Side-chain requirements for an antibody Fv against a Hyphomicrobiales gene transfer agent-like protein

This site on a gene transfer agent-like protein from Hyphomicrobiales poses a mixed chemical problem. Nonpolar side chains on its strands lie close to acidic and basic groups and to a loop with accessible backbone, so a binder has to cover greasy surface while accommodating polar groups that would otherwise face water. All structures and binding outcomes described here are computed, and none has been measured.

Target sequence: MADTALAVIKAAIKALKEAPAVAALVSERVFADVPQREEFPYIVVSVQSEPFAANDFSGQTHQLRIQAFSRKPGSKEALQIRKAAVELLDRNEAVLVLEEGDLIKCEYSGLSDAFIEDDGKTWQSVCELKVVVI

Starting Fv: VH: QVQLVQSGAEVKKPGASVKVSCKASGYTFTDRYIHWVRQAPGQGLEWMGYIRPKNGDTKYAQNFQDRVTMTRDTSISTAYMELSRLRSDDTAVYYCARDLGRGFTMPFDYWGQGTTVTVSS VL: DIVMSQSPSSLSASVGDRVTITCKSSQSIYLELFELDSLAWYQQKPGKSPKLLIYWADRRASGVPDRFSGSGSGTDFTLTISSLQPEDFATYYCQQWYDGFTFGQGTKLEIK

Numbering is sequential along each chain, and HC and LC denote the binder's heavy and light chains. The starting model meets the target through CDR-H3, CDR-L1 and CDR-L2. Each candidate carries one mutation and is compared with the parent sequence, the best design up to that point.

The first candidate carries LC Arg59→Ala in CDR-L2. The arginine forms salt bridges with target Glu93 and Glu107 while lying against the like-charged target Arg91. Predicted affinity falls sharply, and the parent sequence is kept. No reliable bound arrangement emerges. A methyl group can neither reach nor neutralize the glutamates, which suggests that the salt bridges are worth more than any relief from repulsion.

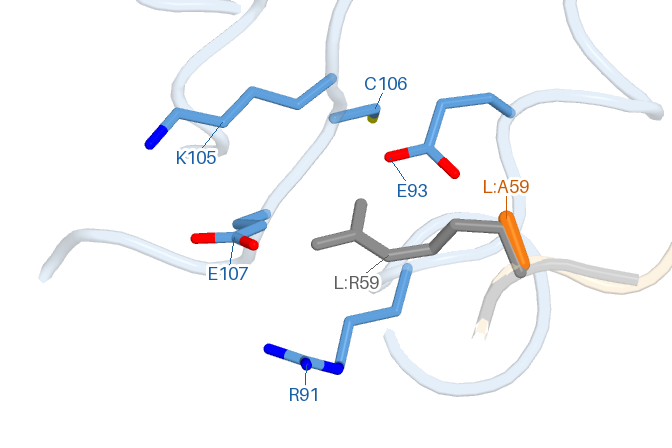
LC Arg59→Ala is overlaid on the parent pose, with the old side chain gray, the new one orange, and target Arg91, Glu93, Lys105, Cys106 and Glu107 blue. Only one of the repeated predictions is pictured each time, with dashes for its possible hydrogen bonds; the text counts only contacts that most of the models share.

LC Arg59→His replaces the same salt-bridging side chain with an imidazole. The predicted effect is strongly negative, and the Fv cannot be placed with confidence. Histidine can form hydrogen bonds, but it is shorter and mostly neutral, so polarity alone appears insufficient here.

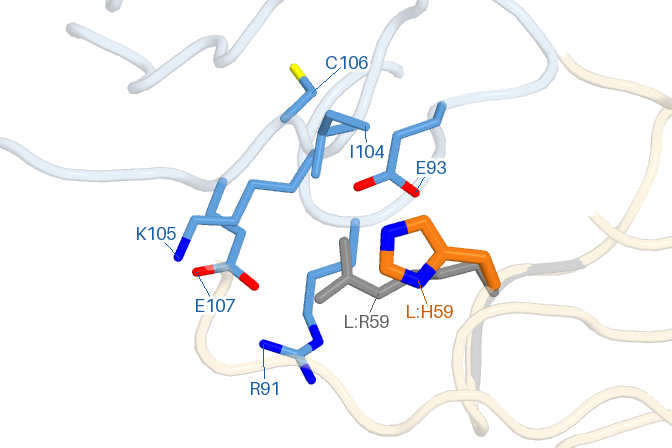
LC Arg59→His is overlaid on the parent pose near target Arg91, Glu93 and Glu107.

In CDR-L1, LC Phe34→Gln alters a residue that rests against target Phe52, Ile104, Val132 and Ile134 and makes a backbone hydrogen bond to target Lys105. Predicted affinity falls steeply, leaving no dependable model of the complex. The likely cause is that a polar amide covers this hydrophobic strand surface poorly and is costly to remove from water.

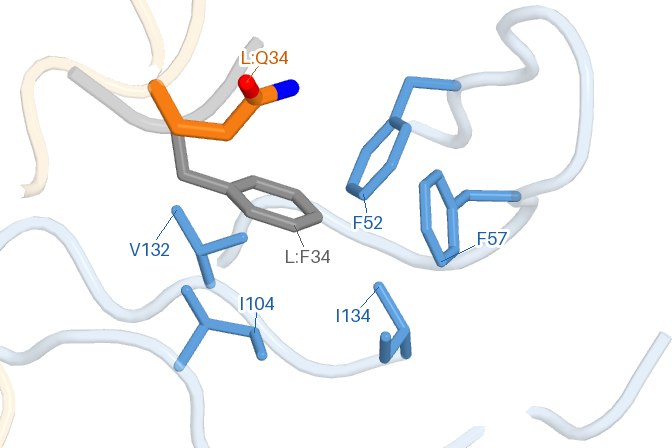
LC Phe34→Gln is superimposed on the parent pose with target Phe52, Phe57, Ile104, Val132 and Ile134.

LC Leu36→Trp enlarges a nearby side chain that touches target Ile104 and Lys105. The predicted effect is large and negative. The new contacts cannot be assigned reliably, but since both residues are hydrophobic, the indole may simply be too bulky for the space that leucine occupies.

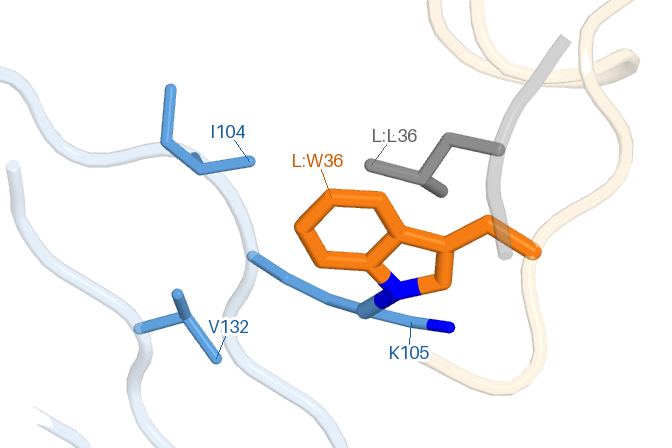
LC Leu36→Trp is shown with target Ile104, Lys105 and Val132.

HC Thr105→Pro changes a CDR-H3 residue that has no persistent contact with the target. Predicted affinity rises, and this candidate becomes the parent sequence. Proline makes no lasting contact either, so the contacts do not explain the gain. Its ring restricts the backbone and may help hold the loop in a shape suited to binding.

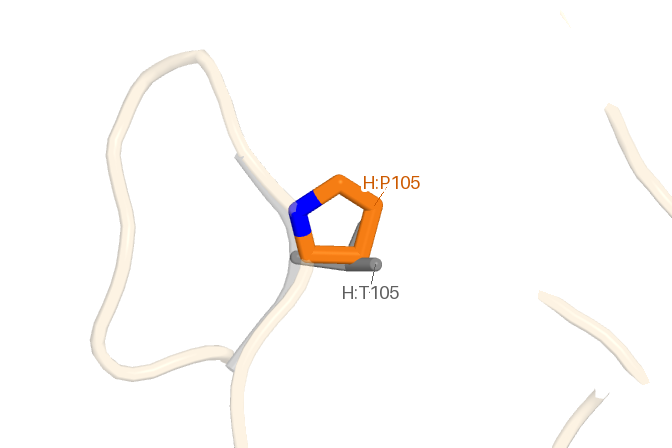
HC Thr105→Pro is shown with no target residue near enough to draw.

LC Ser38→Leu, in CDR-L1, also changes a residue without a stable target contact. Here predicted affinity falls a long way, and serine stays. The bound geometry becomes uncertain, with no direct interaction of the serine to account for the loss. One possibility is that the larger side chain crowds its neighbors and distorts the loop.

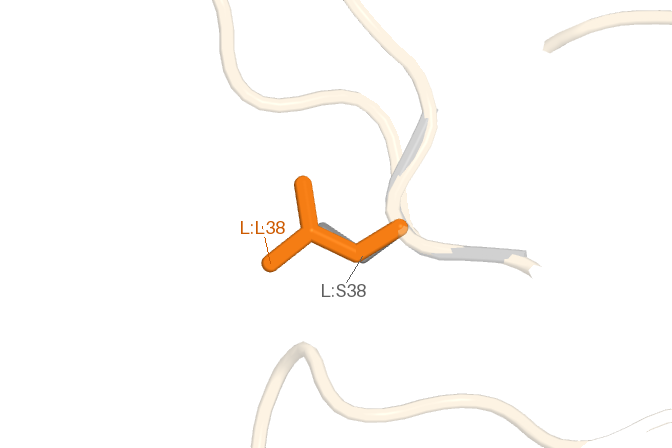
LC Ser38→Leu is overlaid on the parent pose, with no target residue in drawing range.

HC Arg102→Tyr alters a CDR-H3 residue that hydrogen-bonds to the backbone of target Leu98 and Gly101. The arginine also lies against target Asp102 and bonds to it through its own backbone. The predicted effect is strongly negative, and no trustworthy pose results. A rigid, neutral ring probably suits this acidic stretch less well than a flexible, positively charged chain.

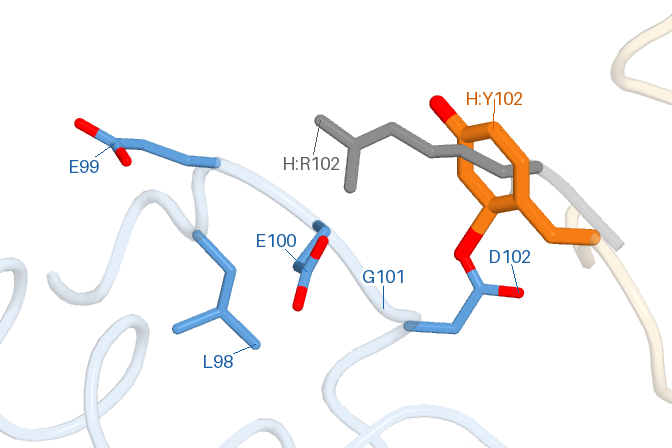
HC Arg102→Tyr is shown beside target Leu98, Glu99, Glu100, Gly101 and Asp102.

In CDR-H2, HC Asp57→Asn removes the charge from a residue that does not consistently touch the target. Predicted affinity falls, and the mutation is dropped. Asparagine likewise finds no steady partner, while elsewhere LC Leu33 loses contact with target Ala54. An indirect shift in the seating of the Fv is plausible, although the contacts reveal no clear mechanism.

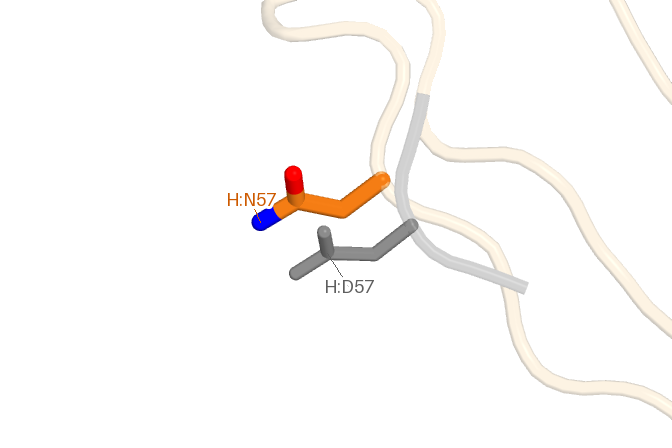
HC Asp57→Asn is shown with no target residue close enough to include.

HC Gly103→Lys adds a side chain where glycine offers only a backbone hydrogen bond to target Asp102. The predicted effect is positive, so lysine joins HC Pro105 in the parent sequence. The backbone bond persists and no new contact appears, which leaves the reason open. Longer-range attraction to the acidic target loop could contribute, as could the loss of glycine's flexibility.

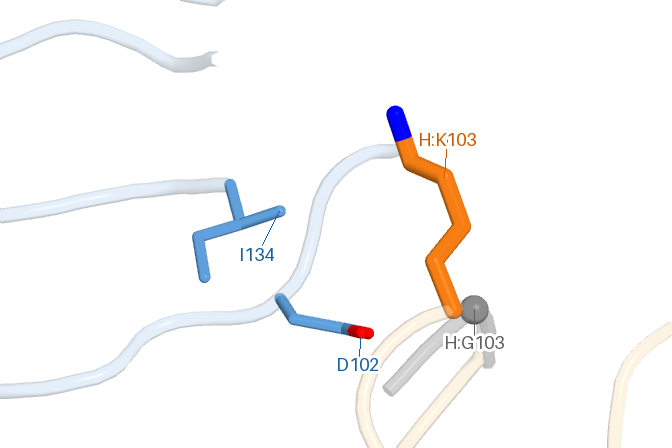
HC Gly103→Lys is shown with target Asp102 and Ile134.

LC Arg59→Phe places an aromatic ring where arginine still pairs with target Glu93 and Glu107 beside target Arg91. Predicted affinity falls markedly, and the model settles on no convincing complex. Together with alanine and histidine, this result suggests that the position needs positive charge with long reach, for which bulk is no substitute.

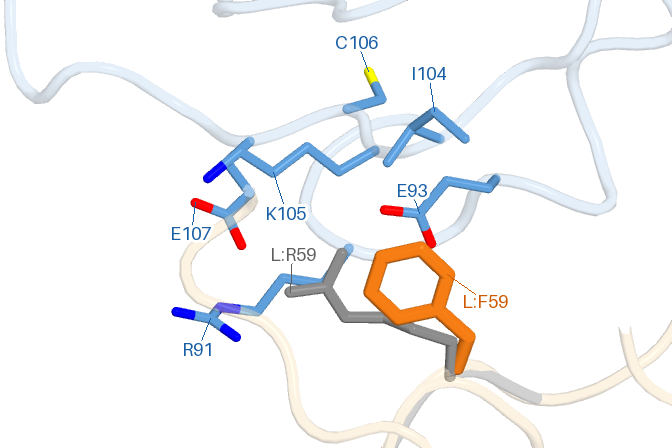
LC Arg59→Phe is superimposed on the parent pose near target Arg91, Glu93 and Glu107.

HC Phe104→Asn changes a residue that contacts target Phe57 and Ile134 and forms a backbone hydrogen bond with target Asp102. The predicted effect is negative, and phenylalanine is retained. Asparagine keeps those contacts, but the CDR-L2 interactions change. LC Trp56 loses its hydrogen bond to the backbone of target Ile104, and LC Asp58 loses its salt bridge to target Arg91. LC Arg59 gains a bond to that same backbone and is no longer close to target Arg91. The small amide probably covers the nonpolar patch less effectively and lets the interface shift.

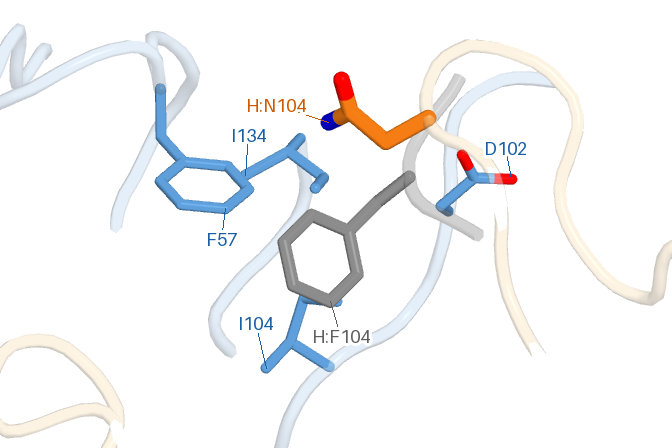
HC Phe104→Asn is shown with target Phe57, Asp102, Ile104 and Ile134.

HC Met106→Phe replaces a CDR-H3 methionine that makes no sustained target contact. Predicted affinity rises, and the mutation enters the parent sequence. The new ring reaches target Ile104, while HC Phe104 gains packing against target Asp102 and Ile104. The stiffer aromatic side chain seems to extend the hydrophobic cover and support its neighbor.

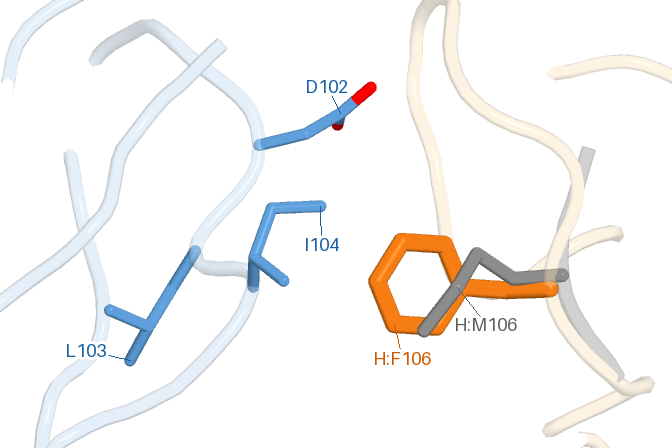
HC Met106→Phe is shown with target Asp102, Leu103 and Ile104.

HC Arg102→Lys exchanges one cation for another. In this parent sequence, the arginine hydrogen-bonds to the backbone of target Leu98, Glu99 and Gly101, touches target Glu100, and makes a backbone bond to target Asp102. Predicted affinity is essentially unchanged, and arginine stays. Lysine keeps only the bond to target Asp102. Set beside the tyrosine result, this implies that charge and flexibility may matter more than arginine's particular hydrogen bonds.

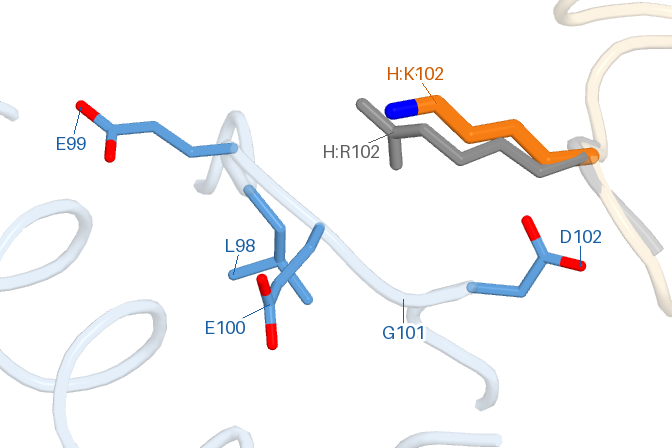
HC Arg102→Lys is shown beside target Leu98, Glu99, Glu100, Gly101 and Asp102.

LC Leu33→Tyr introduces a ring where leucine touches target Ala54. The predicted effect is about neutral, so the parent sequence stands. Tyrosine contacts target Phe52 instead, and LC Phe34 gains contact with target Phe57. One arrangement of nonpolar packing appears to be traded for another of similar value.

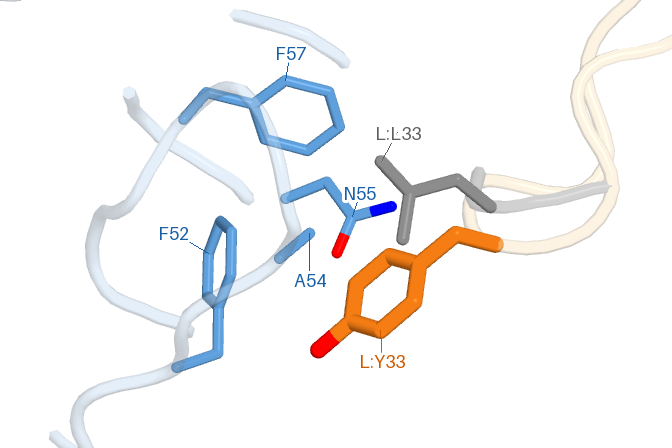
LC Leu33→Tyr is shown with target Phe52, Ala54, Asn55 and Phe57.

The best design overall carries HC Gly103→Lys, HC Thr105→Pro and HC Met106→Phe, all in CDR-H3. Its interface is modelled with confidence, and its predicted binding is far better than that of the starting Fv.

Final Fv: VH: QVQLVQSGAEVKKPGASVKVSCKASGYTFTDRYIHWVRQAPGQGLEWMGYIRPKNGDTKYAQNFQDRVTMTRDTSISTAYMELSRLRSDDTAVYYCARDLGRKFPFPFDYWGQGTTVTVSS VL: DIVMSQSPSSLSASVGDRVTITCKSSQSIYLELFELDSLAWYQQKPGKSPKLLIYWADRRASGVPDRFSGSGSGTDFTLTISSLQPEDFATYYCQQWYDGFTFGQGTKLEIK

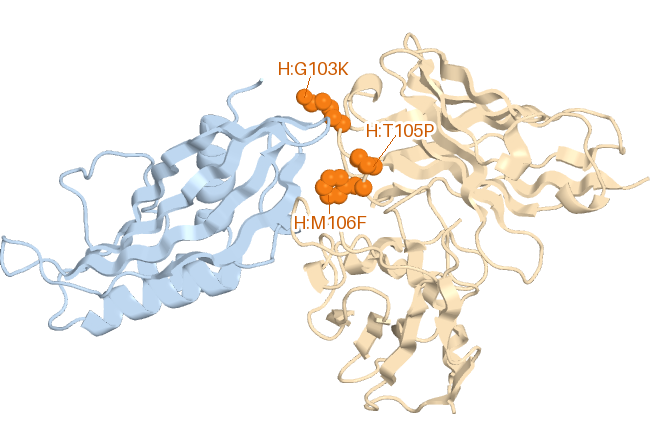
The final complex is shown with the target pale blue, the binder pale orange, and the side chains that differ from the start as orange spheres.

The predictions favor a binder that covers the target's nonpolar strand surface, formed by Phe52, Phe57, Ile104, Val132 and Ile134, with aromatic side chains at LC Phe34, HC Phe104 and HC Phe106. Around this patch they favor positive charge. LC Arg59 pairs with target Glu93 and Glu107, and either arginine or lysine serves at HC position 102 beside the acidic loop. Backbone hydrogen bonds from HC positions 102 to 104 engage target Asp102. LC Trp56 and LC Asp58 add polar contacts, although neither is tested by mutation.

Lysine at HC position 103 and proline at HC position 105 are also favored, apparently for indirect reasons, while LC position 33 accepts leucine or tyrosine. The predictions disfavor polar amides in place of LC Phe34 or HC Phe104, neutral replacements for LC Arg59, tyrosine at HC position 102, and added bulk at LC Leu36 or LC Ser38. They also favor keeping HC Asp57, which, like LC Ser38, shows that a residue without a steady target contact is not necessarily free to change.